The binder covered a largely aromatic surface of its target, where strands bearing tyrosine, phenylalanine and valine side chains were bordered by loops with both acidic and hydrophobic residues. The target was a chitin-binding type-2 domain-containing protein from Acari, the mites and ticks.

Target sequence: MAATPSRKRSKRQAYELPDGSELLLYAPLSTNFRCQGEGYYADVQNNCQVYHVCHQVTRPDGSAEWQQYSFLCGNQTVFDQLSLTCAFPEEAVPCASAADFFYVNNYIGVENAPFLTDDDVRRADAYKQGR

Starting minibinder, 73 residues: RERVHLFFAISAGRGEGYDRLTDEEKAVFDRVRDRLEEDPDIEIISVLFRNGYFTFHLFNRKTERSAALRVRV

The two are predicted to dock like this:
């Protein structure tokens, strides 16, 4: 009897970065980030040079499974958690404070939800001045 | 600062931002999506739009590698 493997792709996609990515990192690659919420997440342990897209799927039995995809910011940029894009470090929220901006993900795909409000910008400016 | 249209790609099941794009932006999105969908191994995980750029987050099922494609409108 030949077994046909049942394949799930979600967990094997994490940290599948382009060849040579570790040469571009400030420090050795850490692989510790795990999705805990839907959306885009800076990888603080990798100095926000890496970020993740997290998507939750529901299995037929009702249990949850996270799909995690990892990406590298290039050209001397880091992932800015406020704007959800790669930006020069001086234009991004401080990497150490990225978790304070994870709430931005709550606006993705939500009709009429404001994104990047004046309050968000003022809050981010305070963090940047505190550098 | 420009307000950002955020949406997940259709393949990720959260493509609610498409209707907020201008006709020109939709044309660029549609052209890139159509080209990507010609390759059955490419999955569009999500798409962000900001500052006149789309960033298509992709996964290749065959190589199992992720990549981002940035496209200027």

All structures and binding effects described here were computed with a model rather than measured.

In the starting model, the binder's first strand placed I45, S46, L48 and R50 against the target, its second contributed H57 and F59, and its third added R65 and S66. Each variant was made from the running best, initially the starting design, and compared with it. Mutations always refer to the binder.

A12V in a loop and F59Q in the second strand together left the ranking about the same. Position 12 lost its faint contact with target H55, while glutamine 59 kept the phenylalanine's contact with target Y69 but not Q13. The binder shifted, bringing its F7 against target F115 and its A9 against target I108, so gains may have offset losses.

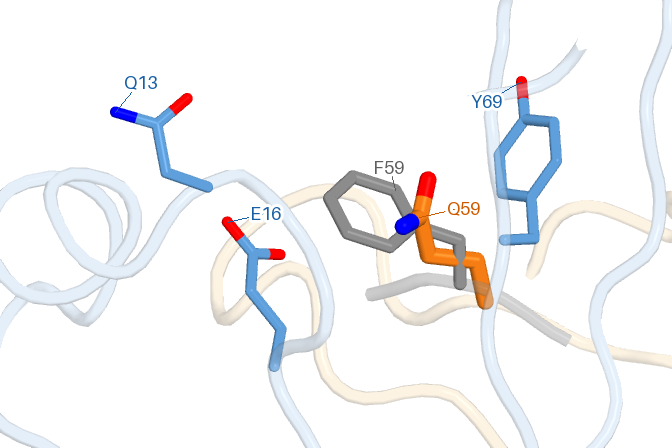
F59Q is shown with target Q13, E16 and Y69, with the old side chain in gray, the new one in orange and target residues in blue. Throughout, dashed lines are the polar contacts of just the one model drawn; the text follows the consensus of the predictions, so the two can differ.

I45L, in the first strand, underperformed in silico. Isoleucine had rested against target V53 and Y69, whereas the leucine variant could not be placed reliably. The two side chains are isomers that branch at different carbons, which suggested that shape mattered here as well as hydrophobicity.

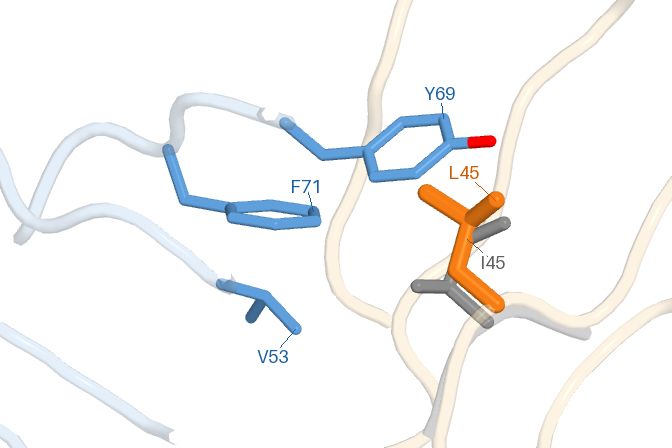
I45L is overlaid on the earlier design's pose, beside target V53, Y69 and F71.

The loop mutation I10D made little difference to computed binding. The pose moved, but neither residue held a steady contact with the target, so the new charge probably remained in solvent.

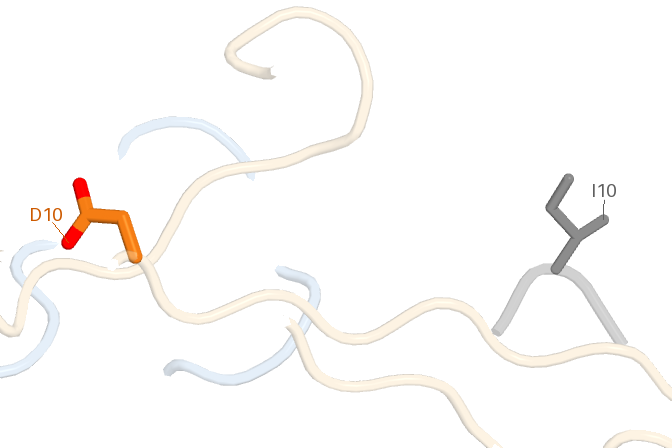
I10D is shown with the old binder overlaid on the new pose and no target residue near enough to draw.

With A12Y, the design ranked about level with the running best. Alanine had grazed target H55, and the much larger tyrosine found no lasting partner. Elsewhere, binder L48 lost contact with target L84. The starting design remained the running best.

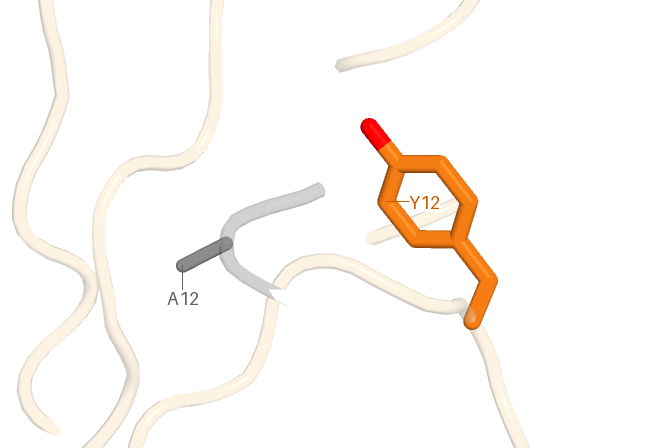
A12Y appears with the old binder superposed on the new pose and no target residue within drawing range.

S66T, in the third strand, ranked better and became the running best. Serine had touched target F71 and made a backbone-to-backbone hydrogen bond with target E16. Threonine kept both, added hydrogen bonds to the backbone of target E16 and S70, and fitted against target Y69 and S70. As the pose shifted, binder R65 also bonded to the backbone of target L17. Threonine retains serine's hydroxyl and adds a methyl group, a combination that plausibly suited exposed backbone beside aromatic rings.

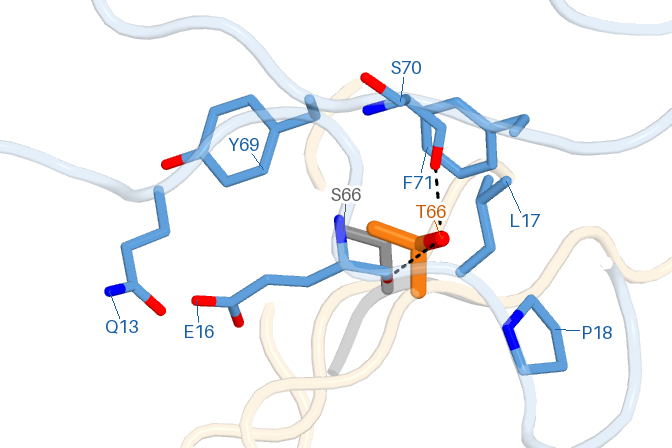
S66T is shown among target Q13, E16, L17, P18, Y69, S70 and F71.

At the same position, T66W sent computed binding sharply down. Threonine's snug, hydrogen-bonded fit gave way to a complex with no dependable arrangement. The bulky indole was probably too large for a site so close to the target's backbone.

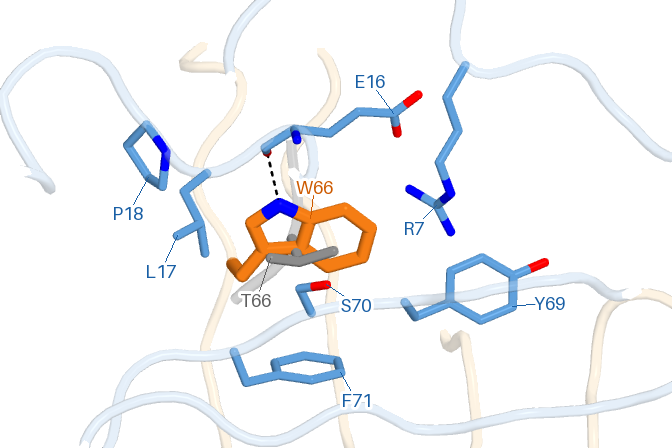
T66W is drawn with target R7, E16, L17, P18, Y69, S70 and F71.

R14K, in a loop, was predicted to be roughly neutral. Arginine had lain against target E38, while lysine, in a shifted pose, had no consistent partner. That contact therefore seemed to contribute little.

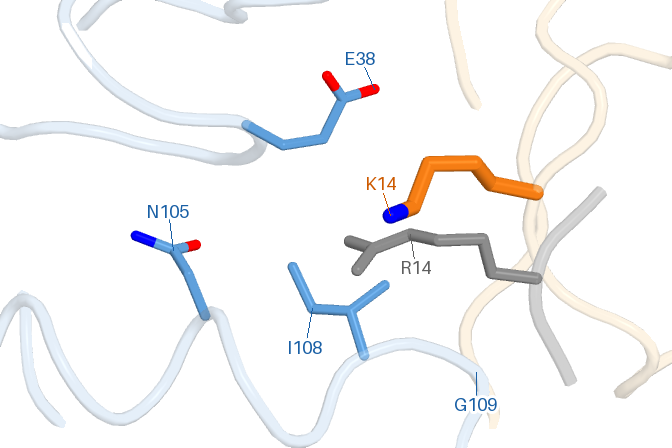
R14K appears with target E38, N105, I108 and G109.

R3F, in the loop near the binder's N-terminus, outperformed the running best in silico and was carried forward alongside S66T. Arginine had made no stable contact, but with the pose adjusted, phenylalanine settled against target F115, L116 and T117. The ring likely helped by covering a mostly hydrophobic stretch that offered little to a charged side chain.

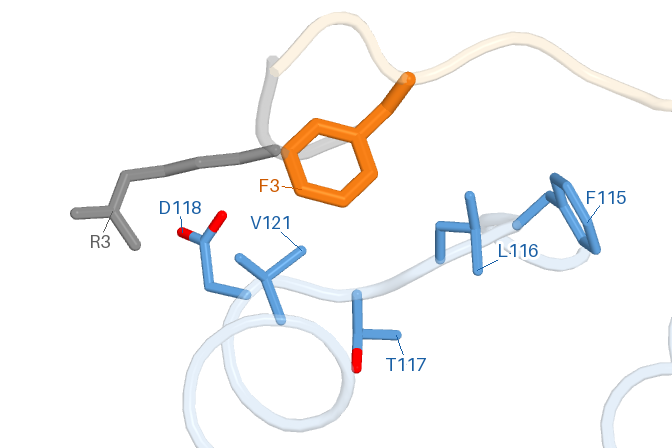
R3F is shown by target F115, L116, T117, D118 and V121, with the old binder overlaid on the new pose.

Enlarging that ring with F3W left computed binding essentially unchanged. Tryptophan kept the contacts with target L116 and T117 and traded F115 for V121. The patch apparently accepted either aromatic residue, and phenylalanine stayed in the running best.

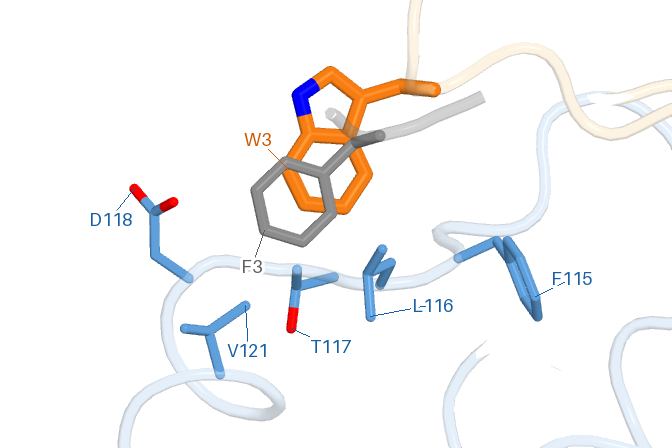
F3W is drawn beside target F115, L116, T117, D118 and V121.

T66N ranked worse. Asparagine preserved the hydrogen bonds with target E16 and S70 and the contact with F71, but no longer met target Y69. The pose moved, and binder R50 gained contacts with target F115 and L116. Hydrogen bonding alone thus seemed insufficient at position 66 without threonine's compact, partly nonpolar shape.

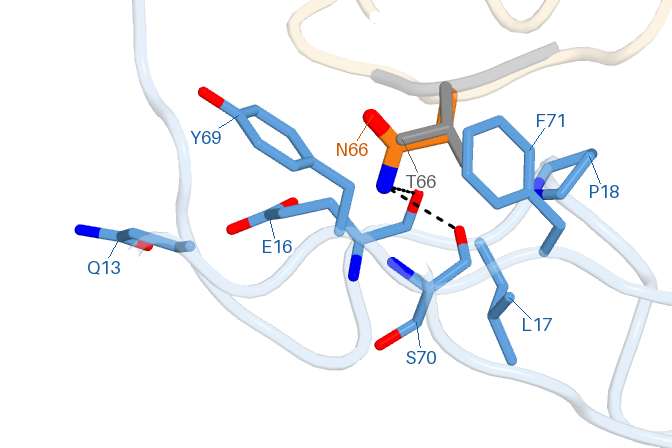
T66N is shown among target Q13, E16, L17, P18, Y69, S70 and F71.

When E64R and T66V were combined in the third strand, the modelled interface deteriorated. Position 64 only brushed target E16 before and after. Valine, similar to threonine in shape but lacking its hydroxyl, stayed against target Y69 and F71 and lost the hydrogen bonds with target E16 and S70. Elsewhere, the binder's own E16 gained contact with target G109, and its H57 lost contact with target Y40. The missing hydrogen bonds were a plausible cause, although neither mutation was tested alone.

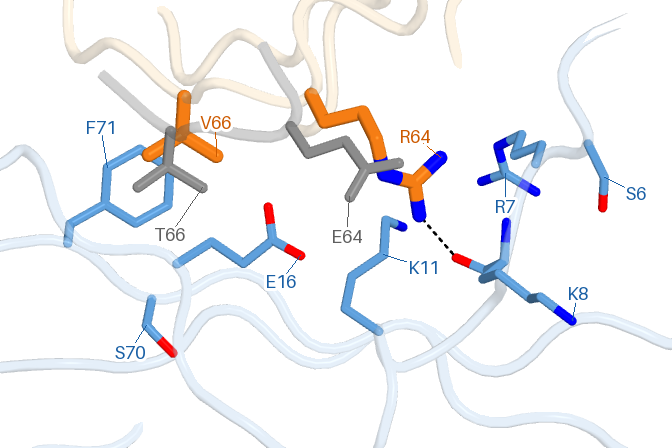
T66V and E64R appear with target S6, R7, K8, K11, E16, S70 and F71.

E64Y with A68M, also in the third strand, ranked far worse. Binder E64 had made only glancing contact with target E16, as had binder A68 with target Y51 and F71. The variant's placement was uncertain, so although either larger residue might have crowded the interface, neither could be singled out.

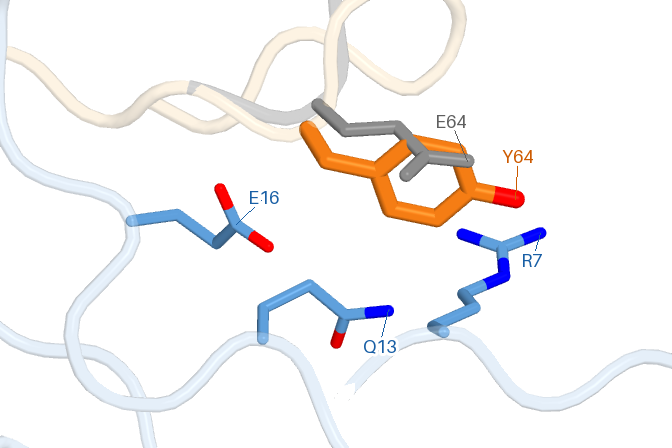
E64Y is overlaid on the earlier design's pose, near target R7, Q13 and E16.

I45M was expected to hurt binding greatly. Methionine touched target Y69 just as isoleucine had, while binder E43 gained a salt bridge with target R12 and binder F59 also reached that arginine. These contacts did not explain the drop. Taken with the leucine result, it suggested a preference for isoleucine's beta-branched shape, which generally suits strands.

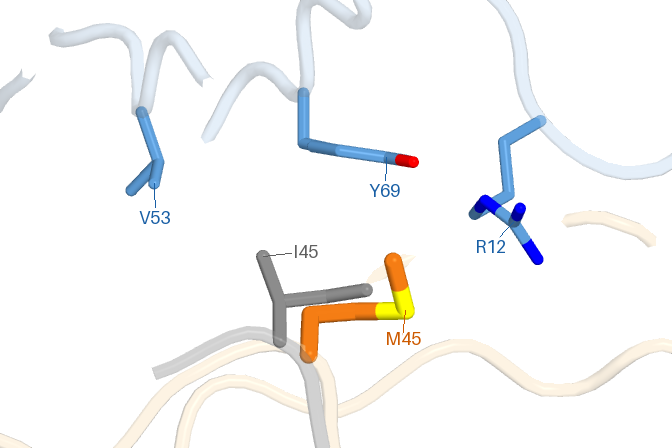
I45M is drawn with target R12, V53 and Y69.

Computed binding fell steeply with S46Y, at the next position in the first strand. Serine had sat against target Y40 and hydrogen-bonded to it. Tyrosine still touched Y40 but lost that bond, instead reaching target V53 and bonding to target E38 and the backbone of C54. A small polar residue may have allowed a close fit that the additional contacts could not replace.

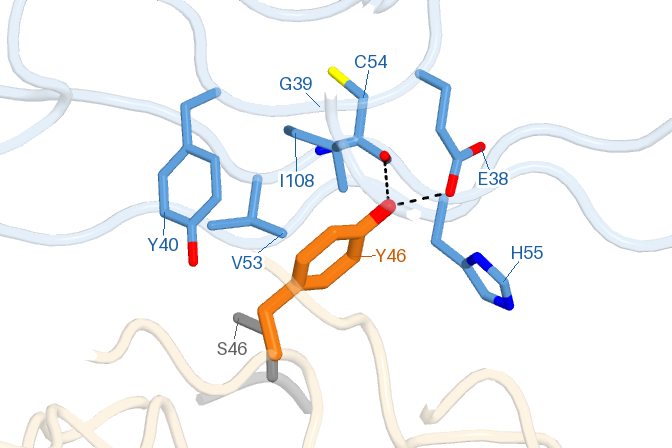
S46Y is shown among target E38, G39, Y40, V53, C54, H55 and I108.

The pairing of E43L in the first strand with A68N in the third underperformed badly in silico. Binder E43 had only skimmed target Y69, and binder A68 target Y51 and F71. No trustworthy pose emerged to reveal the cause. Both variants that enlarged A68 fared poorly, hinting at limited room, but each carried a second mutation.

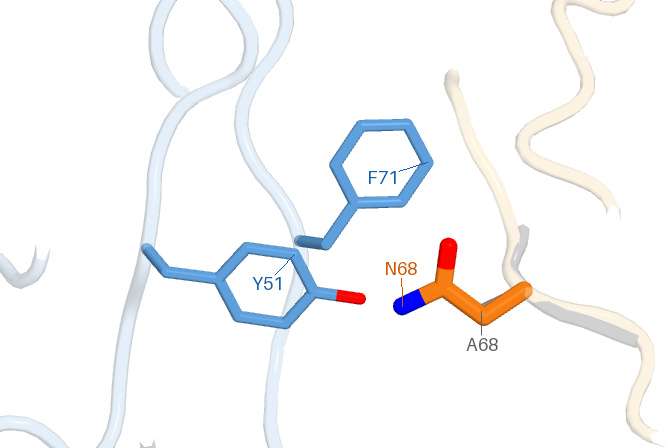
A68N is superposed on the earlier design's pose, beside target Y51 and F71.

With I10M in a loop and E64I in the third strand, the modelled interface deteriorated severely. In the running best, binder I10 lay against target H55 and binder E64 lightly touched target E16. The variant had no well-defined binding mode, leaving the cause unresolved.

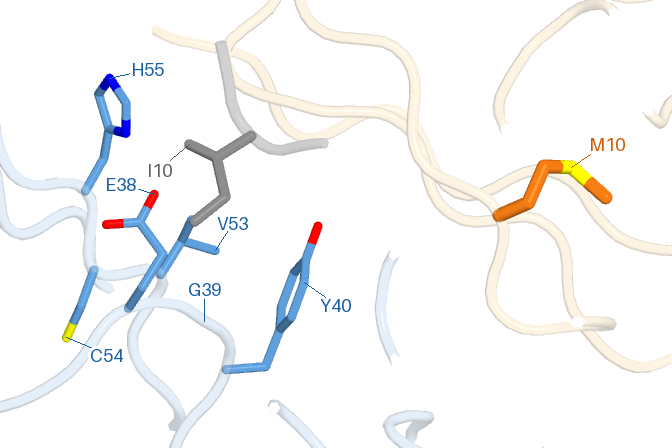
I10M is overlaid on the earlier design's pose, with target E38, G39, Y40, V53, C54 and H55.

H57F, in the second strand, lowered computed binding. Histidine had nestled among target Y40, Y51, V53 and F71 and hydrogen-bonded to Y51. In a shifted pose, phenylalanine kept the aromatic neighbours but lost V53 and the hydrogen bond. This site appeared to favor a ring with a polar atom to pair with the tyrosine.

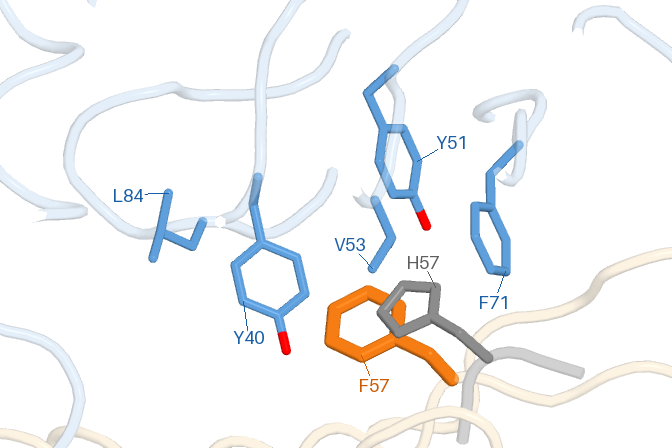
H57F is drawn with target Y40, Y51, V53, F71 and L84.

E2P in the N-terminal loop and R50H in the first strand together ranked better, and both entered the running best. Neither residue at position 2 engaged the target steadily, and histidine 50 leaned on target S83 as arginine had. Binder F59 gained contact with target E16, while binder R65 lost its bond to the backbone of target L17. The contacts offered no clear explanation, and the gain could not be assigned to either mutation.

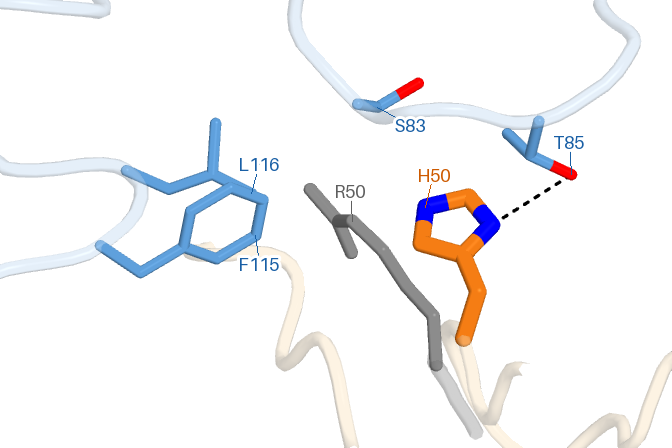
R50H is shown near target S83, T85, F115 and L116.

That variant was the best overall. It carried E2P, R3F, R50H and S66T, ranked far better than the start, and had a confidently predicted interface.

Final sequence: RPFVHLFFAISAGRGEGYDRLTDEEKAVFDRVRDRLEEDPDIEIISVLFHNGYFTFHLFNRKTERTAALRVRV

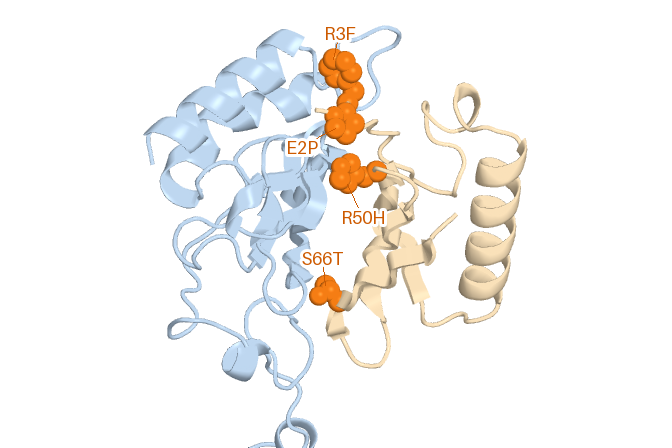
The whole final complex is shown with the target in pale blue, the binder in pale orange and side chains that differ from the start as orange spheres.

Overall, the predictions favored closely fitted strand residues on the target's aromatic face. These were isoleucine at binder position 45 against target Y69, a small hydroxyl side chain at 46 bonding to target Y40, and histidine at 57 bonding to target Y51. At binder position 66 they favored threonine, which combined bonds to the target's backbone with contacts on its Y69 and F71. An aromatic residue at binder position 3 covered the loop around target L116. In the final model, binder L48, H50 and F59 extended the contact surface and binder R65 formed a salt bridge with target D19, although H50 was favored only in combination with P2. The substitutions tried at loop positions 12 and 14 brought no predicted gain. The predictions argued against bulky rings at binder positions 46 and 66, leucine or methionine at 45, phenylalanine at 57 and asparagine at 66. Replacing binder E64 or enlarging A68 also looked risky, on the weaker evidence of paired mutations.